Nanobody replacements against an iron-sulfur cluster assembly accessory protein

The target is an iron-sulfur cluster assembly accessory protein from a Gammaproteobacteria bacterium: MLTITADAAAFIRQSAEQGNAQGLSLRVAAQRKESGEIEYAIGFDEATDDDIEFKTADVKVIVSPVYADLLQNCVMDYAEITPGERRIIFMNPNDPAYVPPTNVSGDVPQK

The starting nanobody is: QVQLVESGGGLVQPGRSLRLSCAASGYTLSFSSLAWYRQAPGKQRELVASIFIRGSTSYADSVKGRFTISRDNGKNTVYLQMNSLKPEDTAVYYCNVILEDYWGQGTQVTVSS

The two are predicted to dock like this:
Amino acid sequence: MLTITADAAAFIRQSAEQGNAQGLSLRVAAQRKESGEIEYAIGFDEATDDDIEFKTADVKVIVSPVYADLLQNCVMDYAEITPGERRIIFMNPNDPAYVPPTNVSGDVPQK
Amino acid sequence: QVQLVESGGGLVQPGRSLRLSCAASGYTLSFSSLAWYRQAPGKQRELVASIFIRGSTSYADSVKGRFTISRDNGKNTVYLQMNSLKPEDTAVYYCNVILEDYWGQGTQVTVSS
Repeated sequence: MLTITADAAAFIRQSAEQGNAQGLSLRVAAQRKESGEIEYAIGFDEATDDDIEFKTADVKVIVSPVYADLLQNCVMDYAEITPGERRIIFMNPNDPAYVPPTNVSGDVPQK
Repeated sequence: QVQLVESGGGLVQPGRSLRLSCAASGYTLSFSSLAWYRQAPGKQRELVASIFIRGSTSYADSVKGRFTISRDNGKNTVYLQMNSLKPEDTAVYYCNVILEDYWGQGTQVTVSS
């Protein structure tokens, strides 16, 4: 199951207002690349009958069953990757590019 | 590396049409929501039109019925068809991937008699 932090949920709701998408759901898409890494896409969309629909952090989310397993235990956050710059990031144990937080100092989010 | 490149702007007379294009490289637009924004000199950037992943659209009141946003996933390109242009439509037009900080450099549209 994909989850969304409070910071990401707030940013998503603000983006929906600014893009005039408040009646839509957040679509989260994922695709495994040839490298084995996962490529993500996010946007606003209407749900179809084939979508998996759920609500997390008061955000309506849709994913396709075709790639839902790639998002299992993934956490979507909205975080500062460099001073003054924030982006949506995916903390996804299914993605070989993901390095989970450790006790090692200097483990800082990157753009 | 993600790049968005707008084109199709120009100088036109009121009442005429233009079609803007935004071509993407390094990013697949088919799974994205996209918007056109415009910014006139001395004004804040404003939303013009949005297209969402499965093709539903939204428009600013000032352009409804005159402008149409569309997408060609085969060309990885989003378009803005601008009909019945008015001097008030004069601005630099930018395309943007919603929920991402990917912006083009903009294309100038000037509507003048």

The site on the target combines a helix carrying F11, S15 and G19, a loop with N20, A21 and L24, a strand running from A41 to D45, and the strand residues R27 and R87. All three of the nanobody's CDRs meet it, along with a little framework. Numbering is sequential along each chain and follows no antibody scheme. The structures and outcomes here are all computed, so real binding may differ. Each mutant is built on and compared with the best design so far, the parent.

The first mutant is G55D+L99I. G55 in CDR2 has no stable contact, while L99 in CDR3 lies against target F11, I12, S15, I42, G43 and F44. Predicted affinity is higher, and this becomes the parent. D55 also stays clear of the target. I99 keeps only the strand contacts, I42 to F44, and the nanobody's E100 now reaches I42. Isoleucine may seat the loop better on the strand, though either replacement could be responsible.

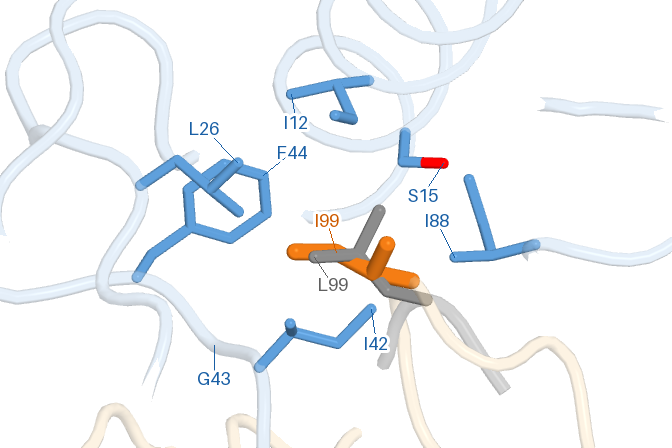
L99I near target I42, G43 and F44, with the old side chain gray, the new one orange and target residues blue. Throughout, dashed lines are the polar contacts of just the one model drawn; the description keeps to bonds found in a majority of the models.

F52T+I99V alters the CDR2 phenylalanine resting on target A21, L24 and F44, together with the new isoleucine on the strand. The pair is predicted to weaken binding greatly. T52 only grazes L24 and F44, V99 loses G43, and the nanobody's I98 comes off F44. Less nonpolar surface is probably buried, but the cost cannot be divided between the two.

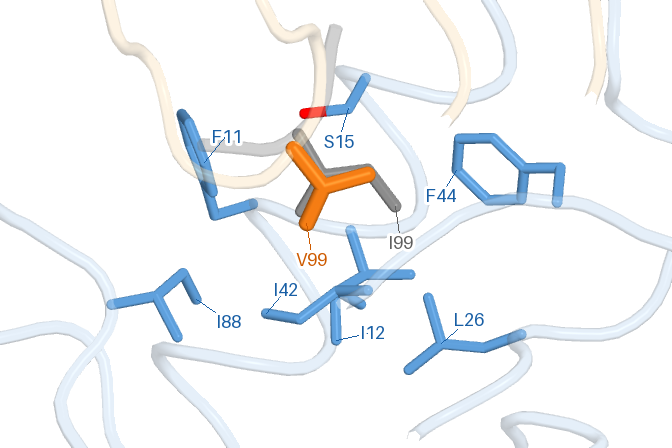
I99V with target I42, F44 and nearby residues.

In S33K+S50N, both serines being replaced hydrogen-bond to target backbone: S33 in CDR1 to F44, and S50 in CDR2 to G19. The predicted effect is strongly negative. No reliable complex emerges, so there are no new contacts to read. A serine bonded to main chain sits close to the surface, and longer side chains may simply not fit.

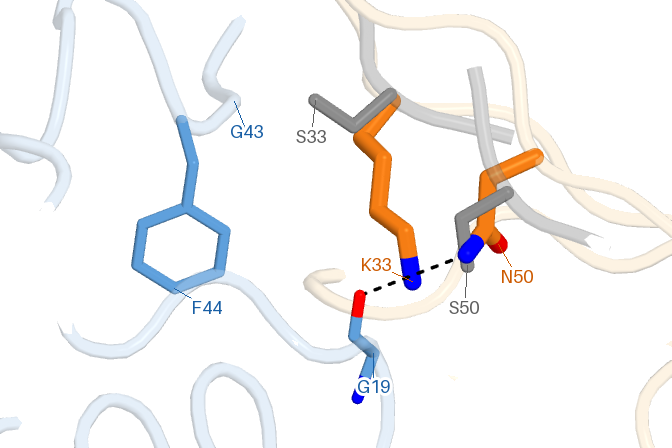
S33K+S50N beside target G19, G43 and F44.

F31N+D101T replaces a CDR1 ring lying on target A41 and a CDR3 aspartate that touches target F11 and makes a backbone hydrogen bond to R87. Predicted affinity is much lower, and the nanobody's placement becomes uncertain. Losing a nonpolar ring or disturbing CDR3 could each contribute.

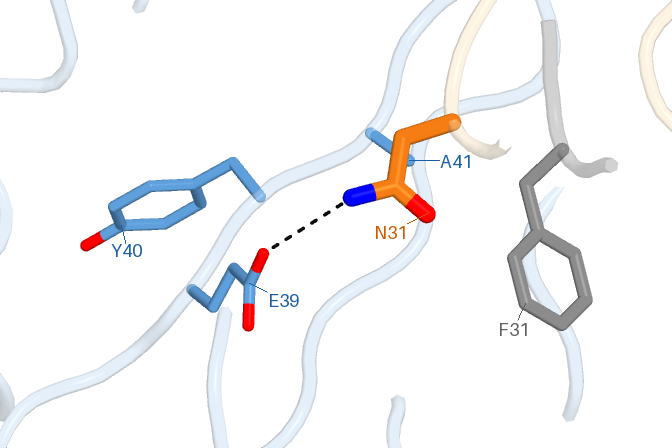
F31N near target E39, Y40 and A41.

Next comes Y27D+S58T. Y27 in CDR1 just brushes target I42, and S58 in CDR2 touches and hydrogen-bonds to target N20. This is expected to hurt. D27 makes no lasting contact, and T58 skims G19 and N20 without the hydrogen bond. That lost bond is a plausible cause, although Y27D may share the blame.

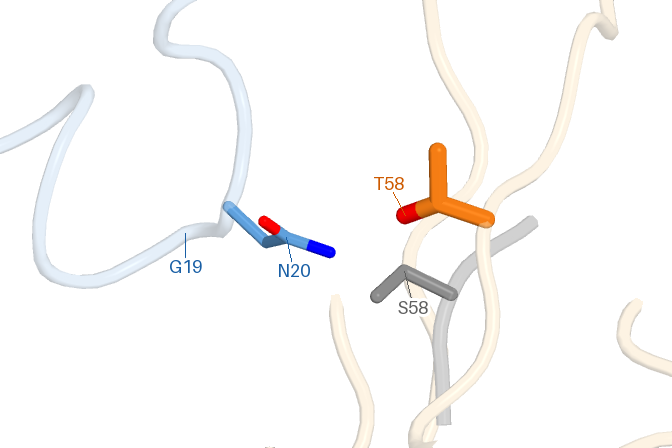
S58T next to target G19 and N20.

S50Q+F52H changes two CDR2 residues, the serine bonded to target G19 and the ring on A21, L24 and F44. Binding is predicted to be far weaker, with no dependable binding mode. Glutamine may crowd the backbone at G19, and histidine brings polarity to a nonpolar patch.

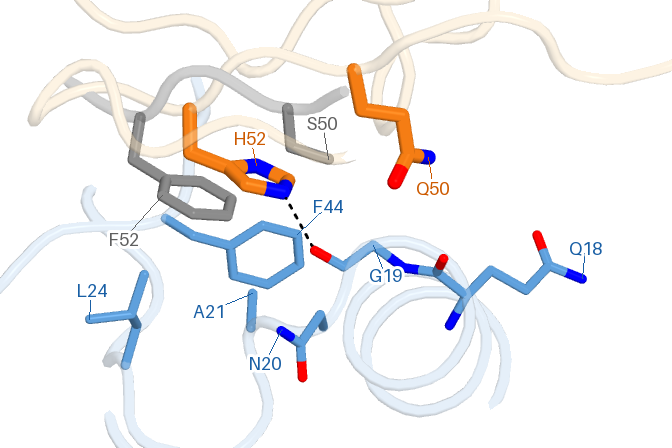
S50Q+F52H with target G19, A21, L24 and F44.

S50N+I98V pairs the serine facing target G19 with a CDR3 isoleucine touching target S15 and F44. The predicted effect is large and negative, and again the complex is poorly defined. Every mutant that enlarges S50 has behaved this way, which suggests a tight space, though each carries a second replacement.

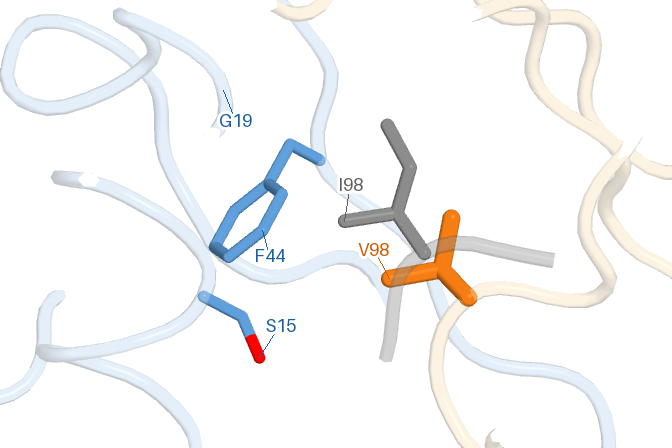
I98V near target S15, G19 and F44.

I53M+R54G moves along CDR2. I53 contacts target R27 and G43 to D45 and pairs its backbone with F44. R54 forms a salt bridge with target D45 but also lies near the positive R27. Predicted affinity is about the same, and the parent stays. M53 preserves the backbone pairing and most of the packing, while G54 hardly reaches D45. The salt bridge may be worth little, perhaps because repulsion from R27 offsets it.

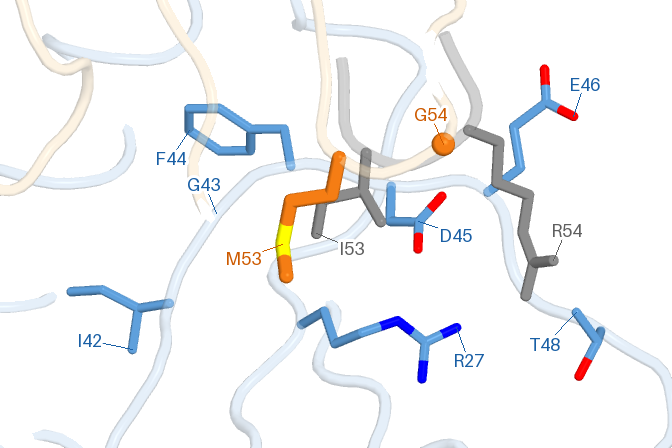
I53M+R54G with target R27, F44 and D45.

R54S+D101G replaces that same arginine and the aspartate at target F11 and R87. No real change is predicted, so neither is kept. S54 makes a backbone hydrogen bond to target D45, and G101 has no regular contact. Neither charged side chain seems essential, which points tentatively to F31N as the costlier half of F31N+D101T.

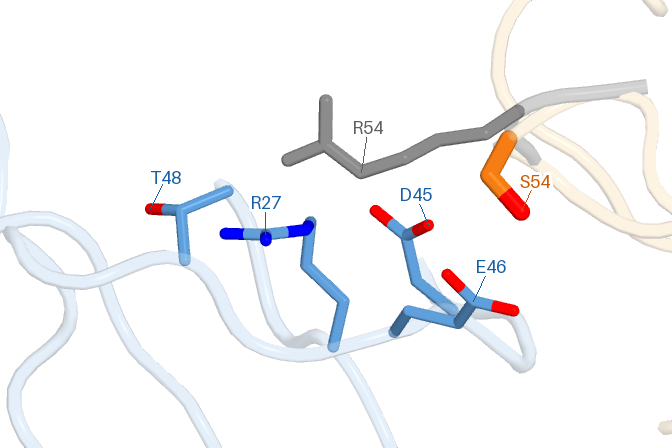
R54S beside target R27, D45 and E46.

I98M is a single replacement of the isoleucine on target S15 and F44. It is predicted to strengthen binding and is carried forward. M98 retains F44 and trades S15 for G19. The longer, unbranched side chain can probably settle against the helix where glycine leaves room.

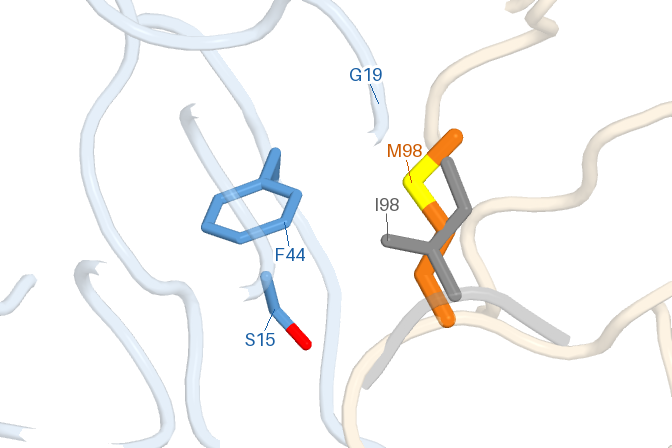
I98M with target S15, G19 and F44.

F52L+M98H alters two neighbors of target F44: F52, which also covers A21 and L24, and M98, which also touches G19. The pair is expected to hurt badly, and no trustworthy arrangement is found. Histidine may be too rigid and polar for the methionine's place, but the leucine's share is unknown.

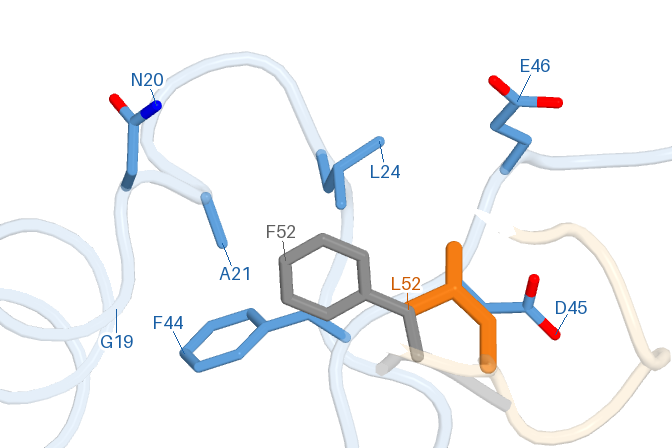
F52L near target A21, L24 and F44.

Y102D replaces the CDR3 tyrosine that lies against target R87. Predicted affinity is lower. D102 does form a salt bridge with R87, but the nanobody's D101 loses its backbone hydrogen bond to that residue. An exposed ion pair is apparently a poor substitute for a ring lying along the arginine.

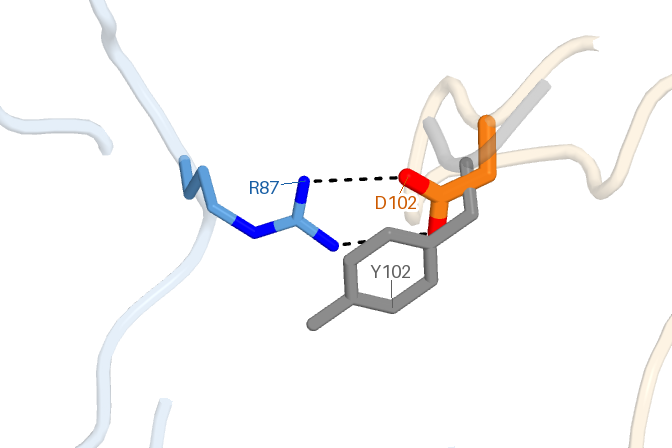
Y102D beside target R87.

S58Y+Y102N changes the serine bonded to target N20 and the tyrosine on R87. The predicted effect is negative. Y58 touches N20 without a hydrogen bond, and N102 leaves the target. Framework Y37 picks up target Q18, but the nanobody's E100 loses I42, and both E100 and D101 lose their backbone bonds to R87. Both edges of the interface seem to loosen.

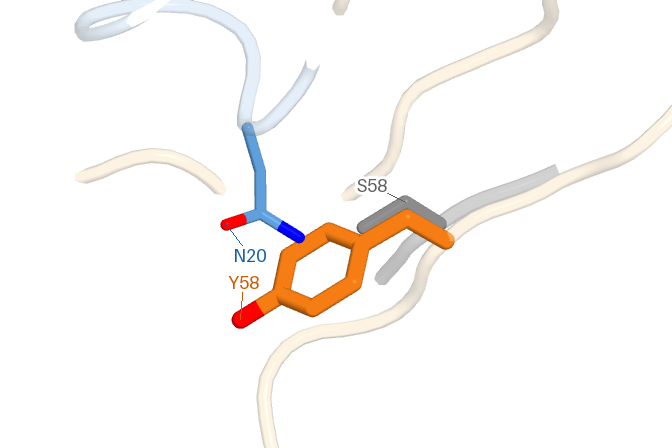
S58Y next to target N20.

S33N+Y102W enlarges the serine bonded to target F44 and the ring on R87. This is predicted to weaken binding. W102 still lies on R87, and N33 keeps the hydrogen bond while adding contact with G43 and F44. However, the nanobody's I53 loses both its packing and its backbone pairing with F44. The asparagine may push CDR2 off the strand, though the tryptophan could also contribute.

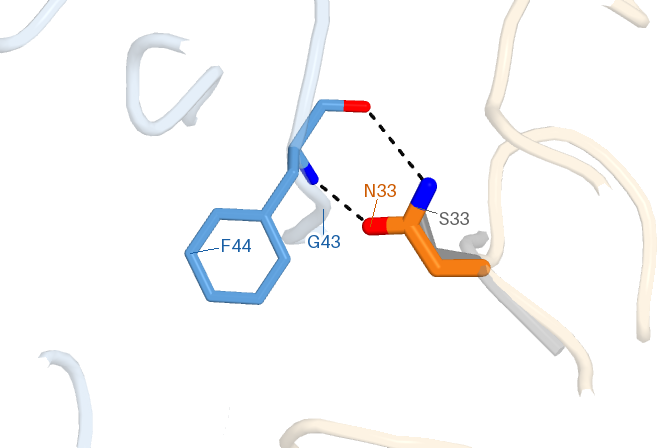
S33N with target G43 and F44.

I99T acts on the isoleucine that, in this parent, touches target I42, G43, F44 and I88. Predicted affinity falls steeply. T99 keeps the first three, reaches I12 and hydrogen-bonds to the I42 backbone, and the nanobody's M98 gains a backbone bond to target S15. Yet E100 and D101 lose their bonds to target R87. A smaller, polar side chain probably suits this hydrophobic spot poorly and lets CDR3 shift.

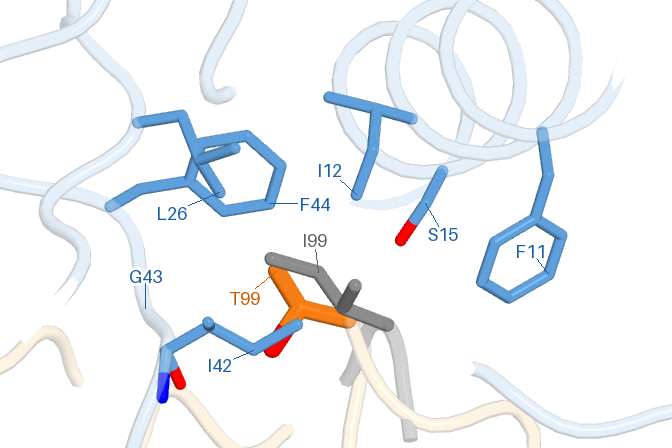
I99T among target F11, I12, I42 and F44.

F52Y+R54S replaces the ring on target A21, L24 and F44 and the arginine that now bonds to target D45 and the E46 backbone. The pair is expected to help, and it becomes the parent. Y52 keeps the ring's contacts and adds hydrogen bonds to the backbone of G19 and N20, while S54 makes a backbone bond to D45. Since R54S appeared in a neutral pair earlier, the hydroxyl is a tempting explanation, but it is not tested alone.

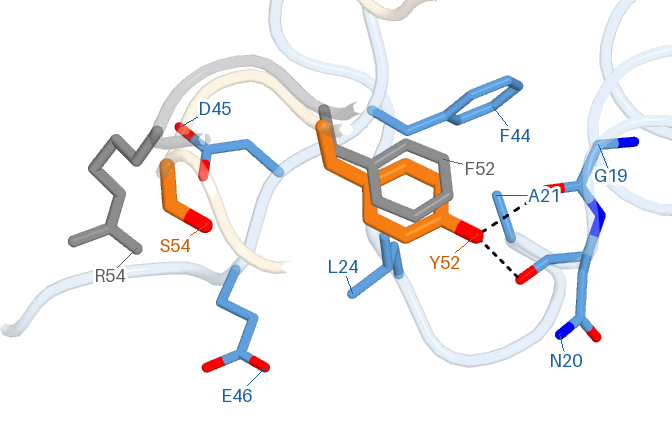
F52Y+R54S with target G19, N20, F44 and D45.

Y102A removes the ring from target R87. The predicted effect is strongly negative. A102 has no persistent contact, and the nanobody's E100 loses both target I42 and its backbone bond to R87, while S54 gains a hydrogen bond to target D45. The tyrosine likely helps hold this stretch of CDR3 in place.

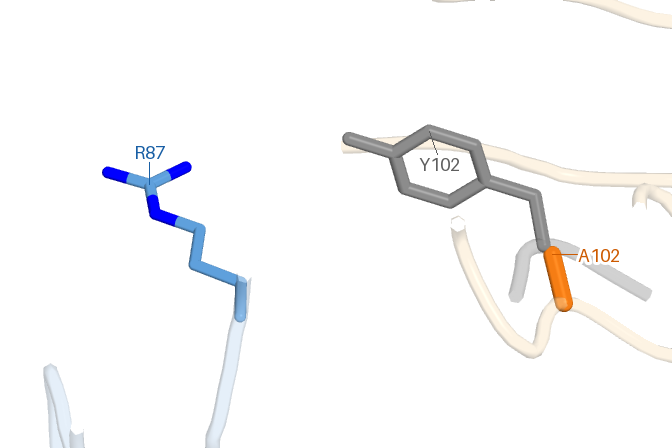
Y102A beside target R87.

S33K+S54K puts lysines in place of the serines bonded to target F44 and D45. Binding is predicted to weaken sharply, and the model cannot place the nanobody with confidence. Position 54 has already accommodated a long, positive arginine, so suspicion falls on K33, which also featured in S33K+S50N.

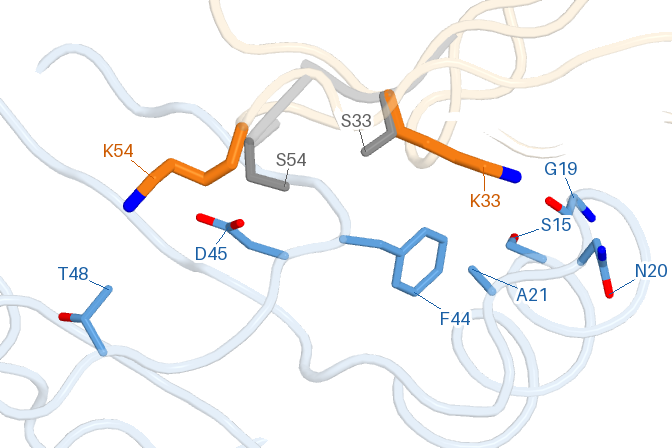
S33K+S54K overlaid on the parent's pose, near target F44 and D45.

Y52S removes the ring on target A21, L24 and F44, along with its hydrogen bonds to G19 and N20. Predicted affinity is essentially unchanged, and the parent is retained. S52 only lightly touches L24, F44 and D45, while the nanobody's S33 gains target G43 and S54 gains a hydrogen bond to D45. Those small gains do not clearly explain the tolerance. The result weakens the case for the tyrosine hydroxyl and suggests that the partner replacements mattered in the earlier losses involving position 52.

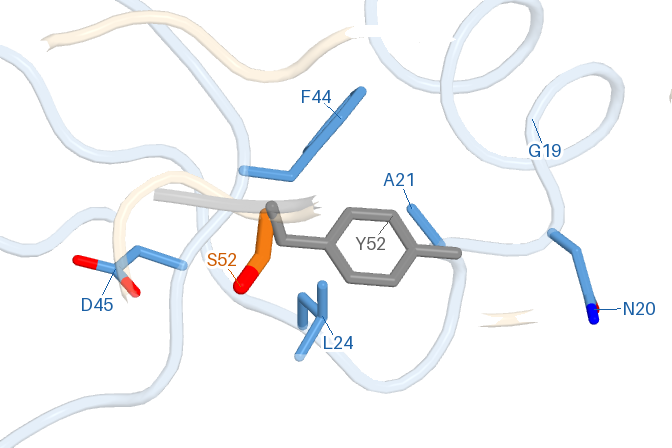
Y52S with target G19, N20, L24 and F44.

The best design carries F52Y+R54S+G55D+I98M+L99I. Its modelled interface is confident, and its predicted affinity is much higher than that of the start: QVQLVESGGGLVQPGRSLRLSCAASGYTLSFSSLAWYRQAPGKQRELVASIYISDSTSYADSVKGRFTISRDNGKNTVYLQMNSLKPEDTAVYYCNVMIEDYWGQGTQVTVSS

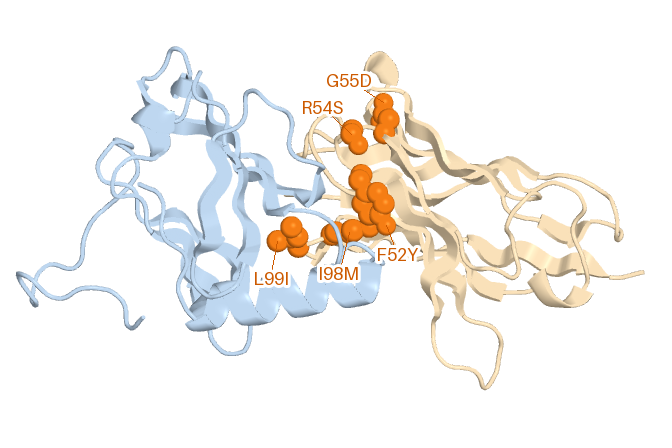
The final complex, target pale blue and nanobody pale orange, with side chains that differ from the start as orange spheres.

The predictions favor a binder that covers the target's I42 to F44 strand and the neighboring helix with well-shaped nonpolar side chains. On the nanobody that means isoleucine at 99, methionine at 98 between target G19 and F44, and a residue at 53 that keeps its backbone paired with F44. Tyrosine at 102 is preferred against target R87. Small serines at 33, 50 and 58 supply hydrogen bonds to target F44, G19 and N20, though the evidence for them comes only from paired replacements. Positions 52, 54 and 101 look more permissive, with either tyrosine or serine serving at 52.

The predictions argue against enlarging those three serines, putting a small polar residue at 99, or removing the ring at 102, and more tentatively the one at 31. Salt bridges to target D45 or R87 show no predicted advantage over close packing and backbone hydrogen bonds.